# Designing a minibinder against lex-1

The target is the lipooligosaccharide biosynthesis protein lex-1 from Pasteurellaceae, possibly a single domain of it. The binder is a 68-residue miniprotein.

Target sequence: MNNYVISLTSAQERRKHIEAEFGKQNIPFQFFDAITPDLIKEKAKAFNIDISNTNLTKGEIACALSHIALWHLAKQQNLDYICIFEDDIYLGNNAFELLKTNYIPENTHIVKLETLPFDRINRFNKTEKYILNRRLFKLNSRHVGTAGYILTNKGAEFLINILKTLNIPIDDLILMNI

Starting binder: MKKKPKIYVIVPKGKFNEEDVAVISKEAYEAIKKEMKKGGGKKYLSKKAQKRLAKKFRKIYRKRYRRR

Predicted structure:
Amino acid sequence: MNNYVISLTSAQERRKHIEAEFGKQNIPFQFFDAITPDLIKEKAKAFNIDISNTNLTKGEIACALSHIALWHLAKQQNLDYICIFEDDIYLGNNAFELLKTNYIPENTHIVKLETLPFDRINRFNKTEKYILNRRLFKLNSRHVGTAGYILTNKGAEFLINILKTLNIPIDDLILMNI
Amino acid sequence: MKKKPKIYVIVPKGKFNEEDVAVISKEAYEAIKKEMKKGGGKKYLSKKAQKRLAKKFRKIYRKRYRRR
């Protein structure tokens, strides 16, 4: 798995935390130097993203552009899989097994790794697979959060092709296209 | 015919347990712990607590990457 953690170069405490959190489970990763708010116009133009009519803060735009930059990186490097994390996170038990690709169904675009207790799992959703003490579900309704997700090369291509404006938070943009 | 994306999610096998998620944000983790304390140490969140968390998490995720 190609693991990238989005973190500011200045975020020394968060970077130390990520090194400790991933180190406990022997998960190899790289930092992605997060796009700063002062670069949002330059980066949005480089990625062909329209930010001219948005209610998002500069920080929200910079966060979204950091995710978009990694989607482009996955395409440019022809990665079969990329896993994208934010830097202010905890990993669950045995997370290294969930970062392997052997359980991912064919033709998958995205595997969302963050789960919250209020996320609606429709009772009609079938378990696609059991993995350790977890279940893999096909997502049929919007869930929130981009603290961690796996993106296939097909998924990166899909997201790059549909996202042309930043009018709502990046997690809403990713997950509303279900 | 326009193809739909295939999106999957990993969830705890049973009732929600923050140790059985794959990843969780620190803010979400601490908000959940705070609501569990309000419930008098109950193992599971009430529907009211879940509604409060849903509103709180929309604010948390709107505060994207804070720059200092």
């Amino acid at each position: 798995m190609n693991n990238y953690v989005i973190s500011l170069t200045s975020a020394q405490e968060r970077r130390k935390h990520i090194e400790a959190e991933f180190g406990k489970q022997n998960i190899p990763f790289q930092f992605f130097d997060a796009i700063t708010p002062d670069l949002i116009k330059e980066k949005a133009k480089a990625f062909n993203i329209d930010i001219s009519n948005t209610n998002l803060t500069k920080g929200e735009i910079a966060c979204a552009l950091s995710h978009i930059a990694l989607w482009h990186l996955a395409k440019q490097q022809n990665l079969d899989y990329i896993c994208i994390f934010e830097d202010d996170i905890y990993l669950g038990n045995n997370a290294f097994e969930l970062l392997k690709t052997n359980y991912i169904p064919e033709n998958t675009h995205i595997v969302k790794l963050e789960t919250l207790p209020f996320d609606r799992i429709n009772r009609f959703n079938k378990t696609e697979k059991y993995i350790l003490n977890r279940r893999l579900f096909k997502l049929n309704s919007r869930h929130v959060g981009t603290a961690g997700y796996i993106l296939t090369n097909k998924g990166a291509e899909f997201l790059i092709n549909i996202l042309k404006t930043l009018n709502i938070p990046i997690d809403d943009l990713i997950l509303m296209n279900i | 015919m326009k193809k739909k994306p295939k999106i999957y999610v990993i969830v705890p096998k049973g009732k929600f347990n923050e140790e059985d998620v794959a990843v969780i944000s620190k803010e979400a983790y601490e908000a959940i712990k705070k609501e569990m304390k309000k419930g008098g140490g109950k193992k599971y969140l009430s529907k009211k607590a879940q509604k409060r968390l849903a509103k709180k998490f929309r604010k948390i995720y709107r505060k994207r990457y804070r720059r200092r």

The site spans target strands around Ile89–Leu91, Ile110–Lys112 and Arg134–Lys138, the Leu113–Phe118 loop, and helical residues near Phe158 and Asp171. The binder lays two strands against it, followed by two helices. Residues numbered above 68 always belong to the target; lower numbers belong to the binder unless marked otherwise.

Nothing here is measured: all structures and effects on binding are a model's predictions. Each step mutates the reference, the best design so far.

## Step 1: K6F, Y65H

Here K6F with Y65H is predicted to keep binding steady. In the first strand, Phe6 retains the backbone hydrogen bonds of Lys6 to target His109 and Ile110 and adds packing on Lys138. In the second helix, His65 trades the tyrosine's contact with target Cys63 for packing and a backbone bond with target Glu60. Neither mutation is kept.

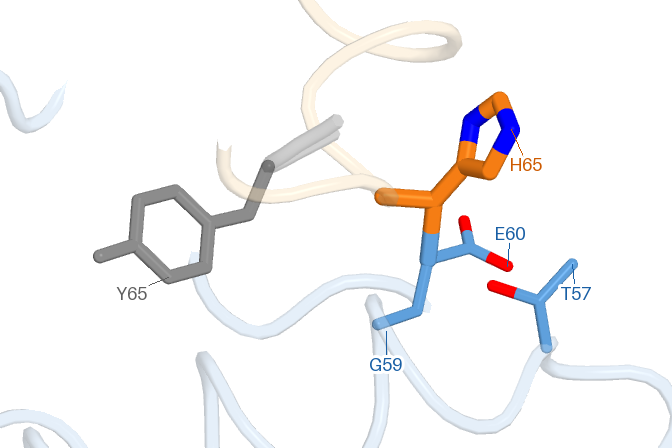
Y65H near target Thr57, Gly59 and Glu60, with the old binder laid onto the new pose; the old side chain is gray, the new one orange and the target blue. These views use one predicted model apiece and draw its polar contacts as dashes; only those that persist from model to model count as bonds in the text.

## Step 2: F16Y, A22L, V23W, R66F

The F16Y, A22L, V23W, R66F variant is set against the reference, and its predicted binding is inferior. Val23, in the second strand, sits among target Phe85, Ile89 and Leu91 and pairs with the Leu113 backbone. Trp23 reaches Leu98 and Leu99 but loses that pairing, while Leu22 loses the backbone bond to Gly92. Extra bulk probably displaces the strand. Tyr16 also leaves Leu116 and Pro117; position 66 has no lasting contact either way.

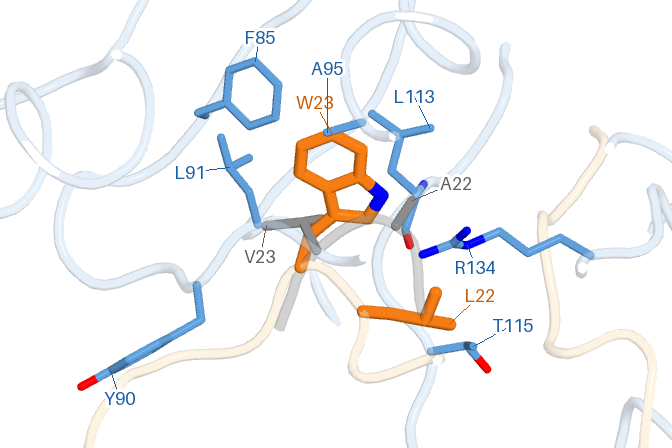
V23W and A22L among target Phe85, Leu91, Leu113 and Arg134.

## Step 3: I10K, L45V, L53H, Y61F

If I10K, L45V, L53H and Y61F are tested together, they should come out far behind the reference. No reliable complex emerges, so explanations rest on the old contacts. Ile10 packs against target Leu98, Tyr103 and Val111, where burying a lysine's charge would plausibly be costly. Phe61 also lacks the hydroxyl that bonds to Glu114, and the replaced leucines lie by Pro117.

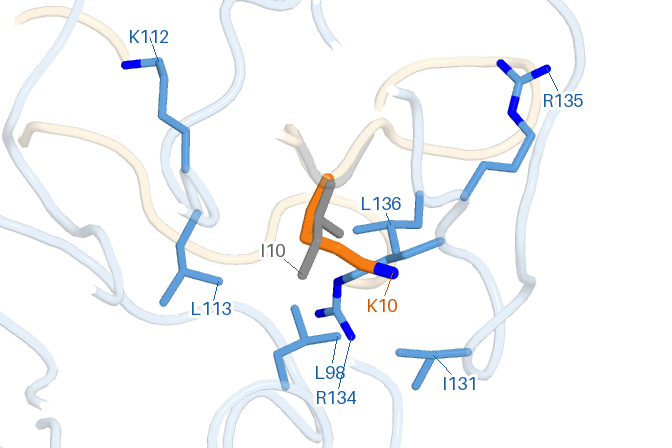
I10K with target Leu98, Lys112, Leu113, Arg134 and Leu136.

## Step 4: K13M, K26E

Here K13M with K26E leaves predicted binding unchanged. In the loop after the first strand, Met13 keeps the lysine's packing on target Tyr130, Asn133 and Arg134 but releases Arg135. Glu26, in the first helix, loses target His17 and Ile89 while preserving the backbone bond to Asp88. Neither positive charge appears essential, and the reference stands.

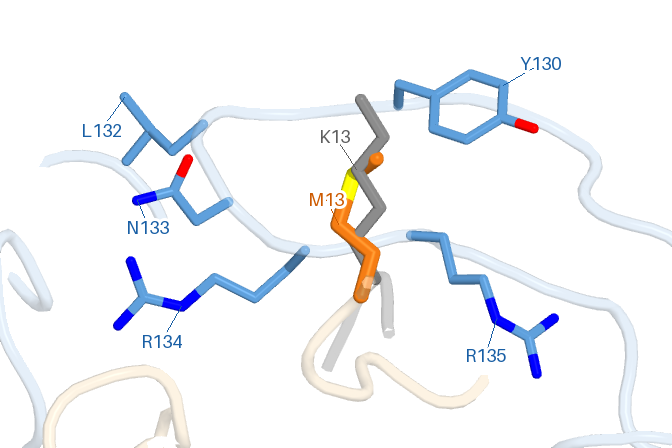
K13M beside target Tyr130, Asn133, Arg134 and Arg135.

## Step 5: V9T, I24L, K26E, K34E

Set against the reference, the V9T, I24L, K26E, K34E variant is indistinguishable in computed binding. Thr9 exchanges valine's packing on target Lys112 for hydrogen bonds to that residue's backbone and to Thr115. Glu26 forms a salt bridge with target Arg14, Leu24 loses packing on Leu116, and position 34 stays off the interface. The new polar contacts bring no net gain, and nothing is kept.

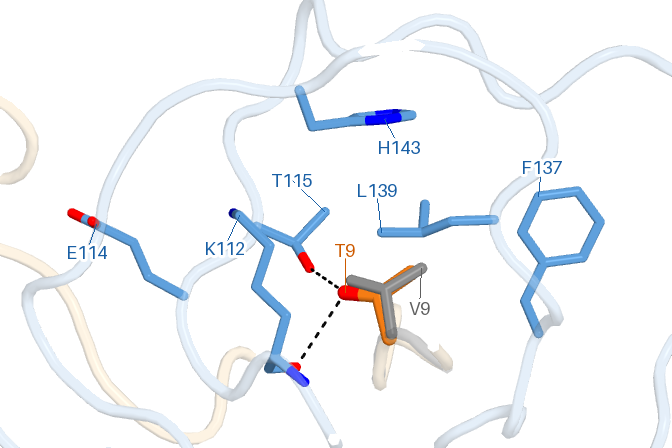
V9T near target Lys112, Thr115, Phe137 and Leu139.

## Step 6: V9T, V11T, S25P

If V9T, V11T and S25P are tested, they should come out ahead of the reference. Thr9 again bonds to the target Lys112 backbone. Thr11 keeps its pairing with Arg135 and shifts its packing from Thr115 and Ile121 to Asn122. Threonine preserves valine's strand-friendly branching, which may suit this partly polar surface. Pro25 replaces a backbone bond to Glu114 with packing, and binder Phe16, Leu45 and Gln50 reach Phe118. No mutation is isolated; all three enter the reference.

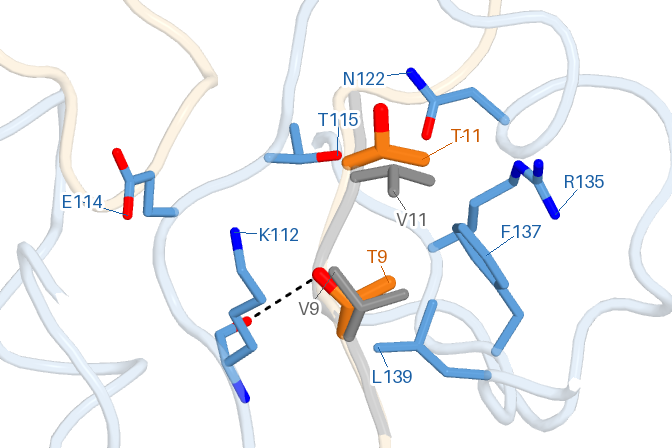
V9T and V11T along target Lys112, Asn122, Arg135 and Phe137.

## Step 7: A22P, K26E

Here A22P with K26E is expected to hold binding level. Just before the second strand, Pro22 keeps alanine's contacts with target Gly92 and Leu113 and adds Leu98. Glu26 reproduces the lysine's contacts. Binder Pro25 and Phe57 lose packing on Glu114 and Phe118, respectively, perhaps offsetting the addition. The reference is unchanged.

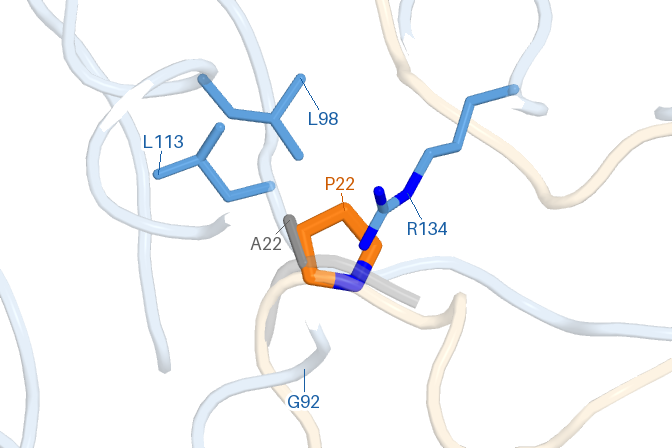
A22P among target Gly92, Leu98, Leu113 and Arg134.

## Step 8: E19K, V21A

The E19K, V21A variant is compared with the reference, and its modelled binding is about the same. Lys19 retains the backbone bond to target Asn93, and Ala21 switches its backbone bond from Gly92 to Arg134, which Lys19 also reaches. These loop positions act through their main chain, which may explain the tolerance. Neither mutation is adopted.

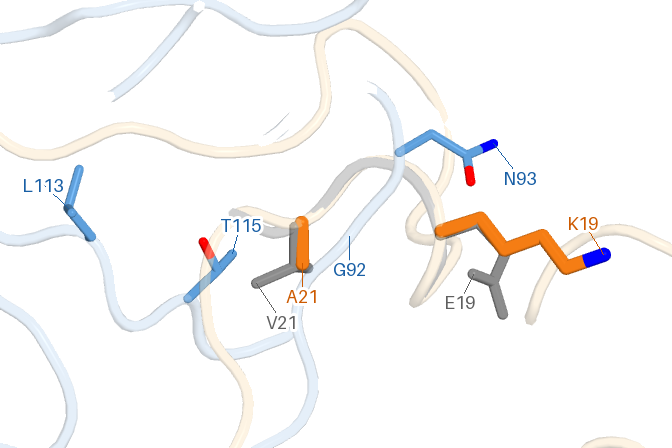
V21A and E19K near target Gly92, Asn93, Leu113 and Thr115.

## Step 9: P5L, V21A, A22P, I24L

If P5L, V21A, A22P and I24L are tested, they should finish ahead of the reference. Pro5 touches target His109 and Phe158. Leu5 extends into a hydrophobic patch at Leu159 and Ile174 and gains a backbone bond with Asn177. Pro22 adds Leu98, while Ala21 and Leu24 keep their backbone bonds to Gly92 and Tyr90. Those three mutations have each appeared in level variants, making P5L the likeliest contributor, though it is not isolated. All four are carried forward.

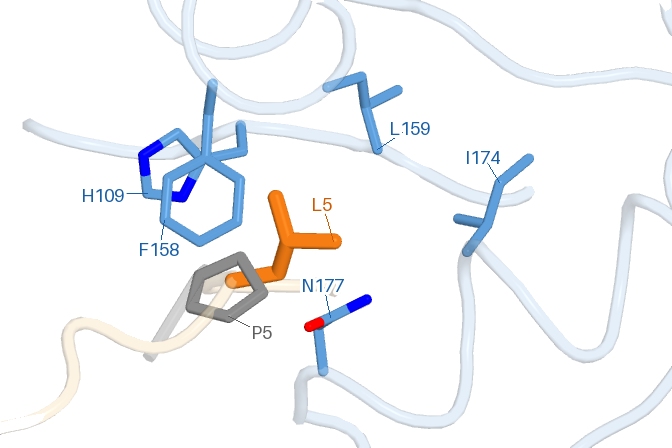
P5L among target His109, Phe158, Leu159, Ile174 and Asn177.

## Step 10: K6M, A21G

Here K6M with A21G lowers predicted binding. Met6 maintains the strand pairing but loses the lysine's hydrogen bond to the target Glu106 backbone. Gly21 swaps Gly92 for Arg134 as its backbone partner. Since Phe6 and that same swap were tolerated earlier, the contacts explain little; glycine may loosen the loop. Both mutations are dropped.

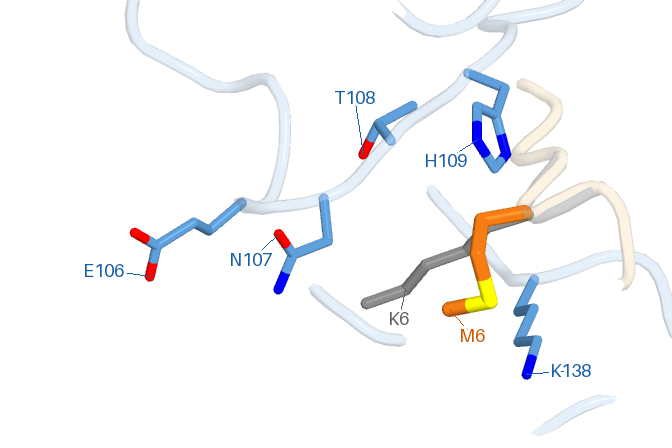
K6M beside target Glu106, Thr108, His109 and Lys138.

## Step 11: E19D, Y29E

Against the reference, the E19D, Y29E variant proves inferior in computed binding. Asp19 keeps its backbone bonds and adds packing on target Asn93. Glu29, in the first helix, still touches Tyr90 but offers no aromatic ring. Binder Glu27 also moves close to Asp88, a possible repulsion. The cause remains uncertain, and the reference stays.

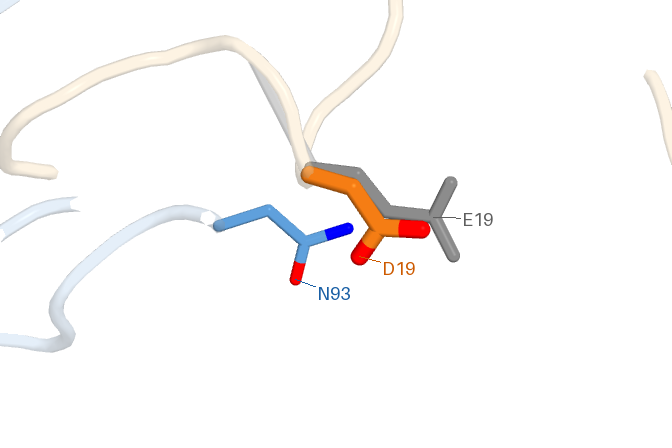
E19D next to target Asn93.

## Step 12: K3M, Y8L, Y61R

If K3M, Y8L and Y61R are tested, they should fall behind the reference. Met3 packs more firmly on target Phe158, but the smaller Leu8 loses the tyrosine's contacts with Glu128 and Phe137. Arg61 keeps Val144 while leaving Leu116 and Pro117, and neighboring Tyr65 loses its hydrogen bonds to Glu114 and Ala147. Either lost aromatic ring could account for the decline.

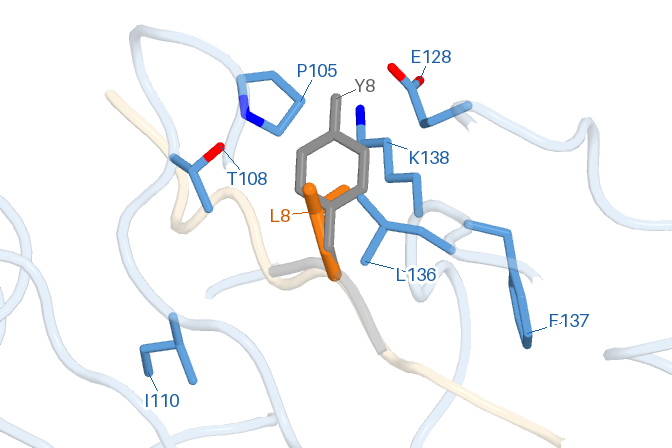
Y8L among target Pro105, Thr108, Glu128, Phe137 and Lys138.

## Step 13: K3L, K15R, K26E, Q50E

Here K3L, K15R, K26E and Q50E make no clear difference to predicted binding. Position 3 still only grazes target Phe158, position 15 stays clear of the target, and Glu26 keeps Asp88 and Tyr90. Glu50 sits somewhat more firmly on Phe118. With so little altered, the tie is unsurprising, and none is kept.

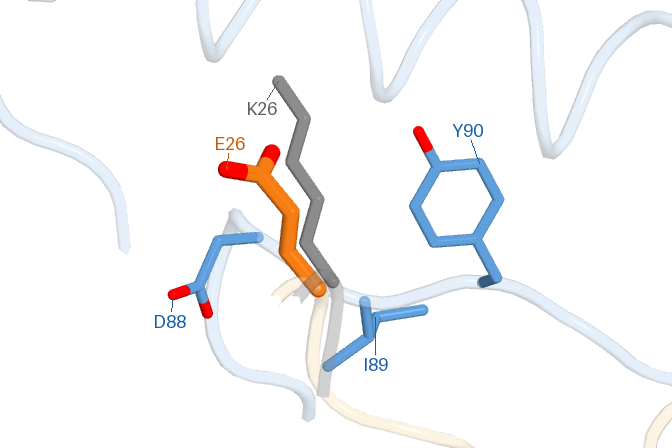
K26E beside target Asp88, Ile89 and Tyr90.

## Step 14: Y29N, F57E, R66Y

The Y29N, F57E, R66Y variant is set against the reference, and its expected binding is weaker. Arg66 by now forms salt bridges with target Asp171 and Asp172, despite nearby Arg142. Tyr66 forfeits them and merely brushes target Glu60. Glu57 loses Pro117 and puts a charge against hydrophobic Phe118, while Asn29 stays on Tyr90 without a ring. Each could contribute, and all are discarded.

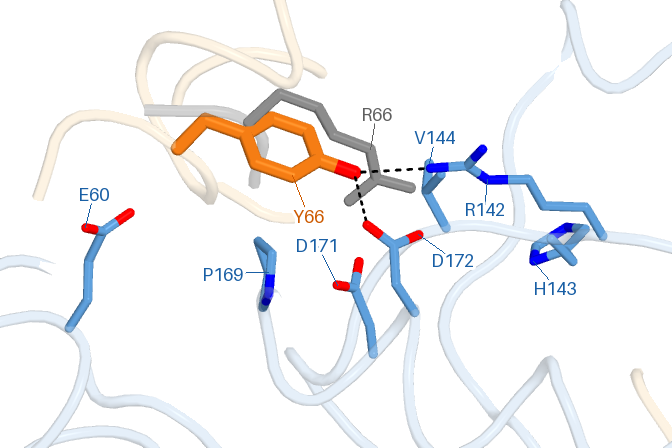
R66Y near target Glu60, Arg142, Asp171 and Asp172.

## Step 15: K3I, P22R, A54L

If K3I, P22R and A54L are tested, they should land far behind the reference. Ile3 and Leu54 pack better on target Phe158 and Phe118. Arg22, however, loses proline's backbone bond to Gly92 and its close fit with Leu98 and Leu113. Binder Glu19 and Asp20 also lose backbone bonds to Asn93 and Arg134. A long, charged side chain probably cannot fit here, consistent with the disruption seen with Leu22.

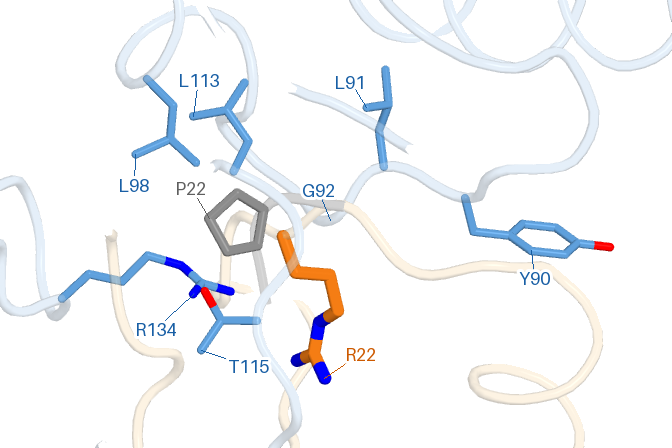
P22R among target Gly92, Leu98, Leu113 and Arg134.

## Step 16: K3L, I7T, A21V, K26E

Here K3L, I7T, A21V and K26E keep modelled binding steady. Thr7 preserves isoleucine's packing on target Ile110, Leu139 and Ile178 and adds Lys112, suggesting that a smaller branched residue suffices. Leu3 packs on Phe158, Val21 trades its Gly92 bond for contact with Thr115, and Glu26 lies near the like-charged Asp88. The reference is retained.

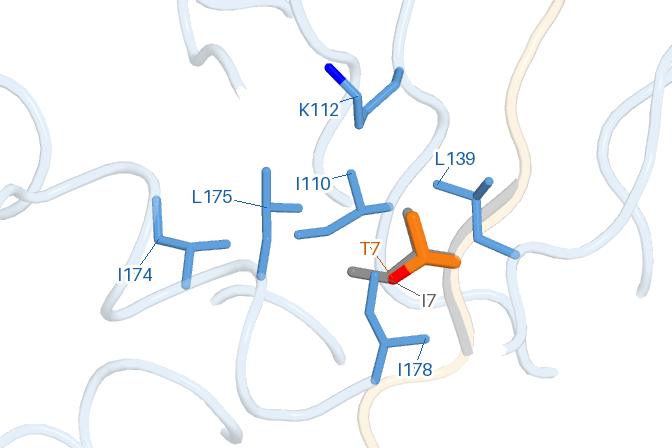
I7T among target Ile110, Lys112, Leu139 and Ile178.

## Step 17: Y61F, Y65L

Compared with the reference, the Y61F, Y65L variant has inferior predicted binding. Phe61 remains packed on target Leu116 and Val144. Tyr65, unlike in the starting pose, now hydrogen-bonds to Glu114 and the backbone of Thr146 and Ala147. Leu65 cannot make these bonds and rests on Pro169 and Asp171. Losing this polar anchor is the likelier cause, though the mutations are not separated.

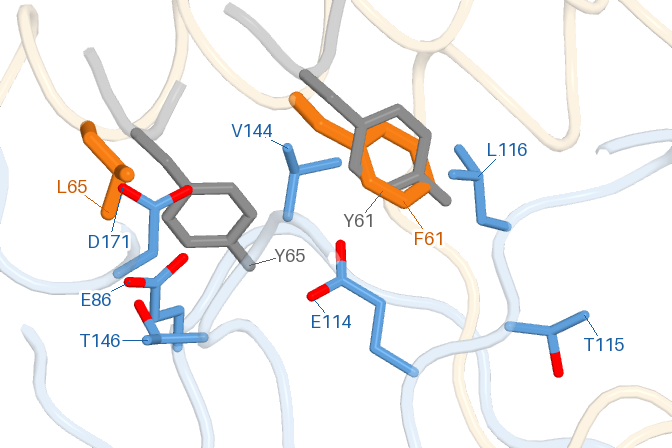
Y65L and Y61F near target Glu114, Leu116, Val144, Thr146 and Asp171, with the old binder laid onto the new pose.

## Step 18: F16M, E19K

If F16M and E19K are tested, they should come out ahead of the reference. Met16 keeps phenylalanine's contacts with target Pro117 and Phe118. Lys19 adds packing on Asn93 but loses the backbone bond to Arg134. Elsewhere, binder Thr11 gains a hydrogen bond to Thr115 and Ile32 reaches Phe118. Flexible methionine may let the loop settle, but the contacts do not single out either mutation. Both are kept.

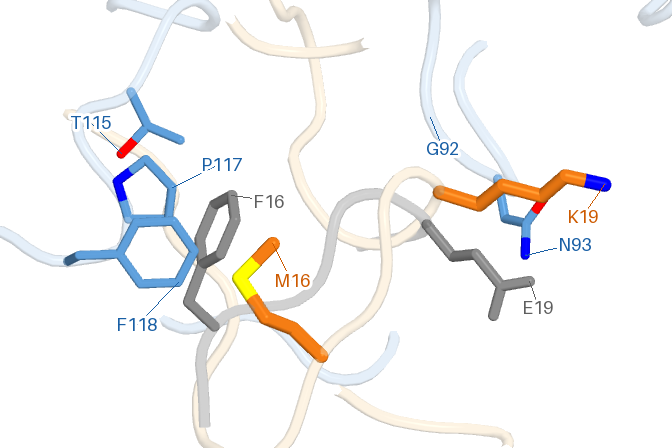
E19K and F16M near target Asn93, Pro117 and Phe118.

## The final design

The best design overall is that of step 18, carrying P5L, V9T, V11T, F16M, E19K, V21A, A22P, I24L and S25P. It is predicted to bind far better than the start, with a confidently modelled interface.

Final binder: MKKKLKIYTITPKGKMNEKDAPVLPKEAYEAIKKEMKKGGGKKYLSKKAQKRLAKKFRKIYRKRYRRR

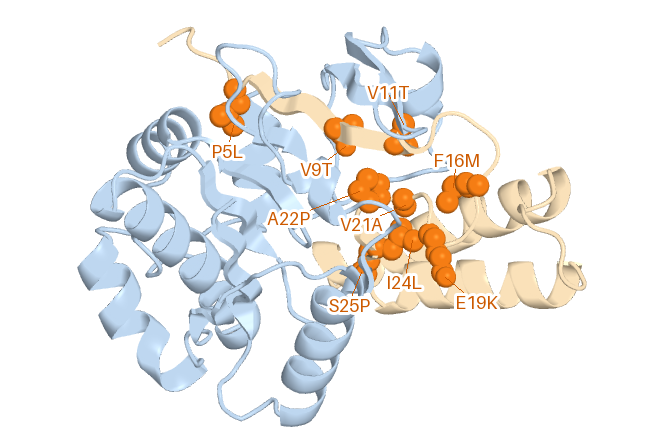
The final complex, with the target pale blue, the binder pale orange and side chains that differ from the start as orange spheres.

## What the target wants

The predictions favor two binder strands paired with the target's backbone: positions 6–11 along His109–Lys112 and Arg135–Leu139, and positions 22–26 along Asp88–Gly92 and Leu113. The first is best served by leucine at 5 for the Phe158 patch, tyrosine at 8, hydrophobic isoleucine at 10, and threonines at 9 and 11. The second favors compact residues, alanine or proline at 22 and valine at 23.

Beyond the strands, the models favor Met16 and Phe57 against target Pro117 and Phe118, Tyr29 on Tyr90, Tyr61 and Tyr65 around Glu114, and Arg66 facing Asp171 and Asp172. Positions 13 and 26 appear permissive, as do 15 and 34, which lie off the interface.

Most of these preferences are inferred from grouped mutations. With that caveat, the predictions argue against charge at 10, 22 or 57, bulk at 22 or 23, glycine at 21, and giving up the aromatic rings or the Arg66 salt bridges just described.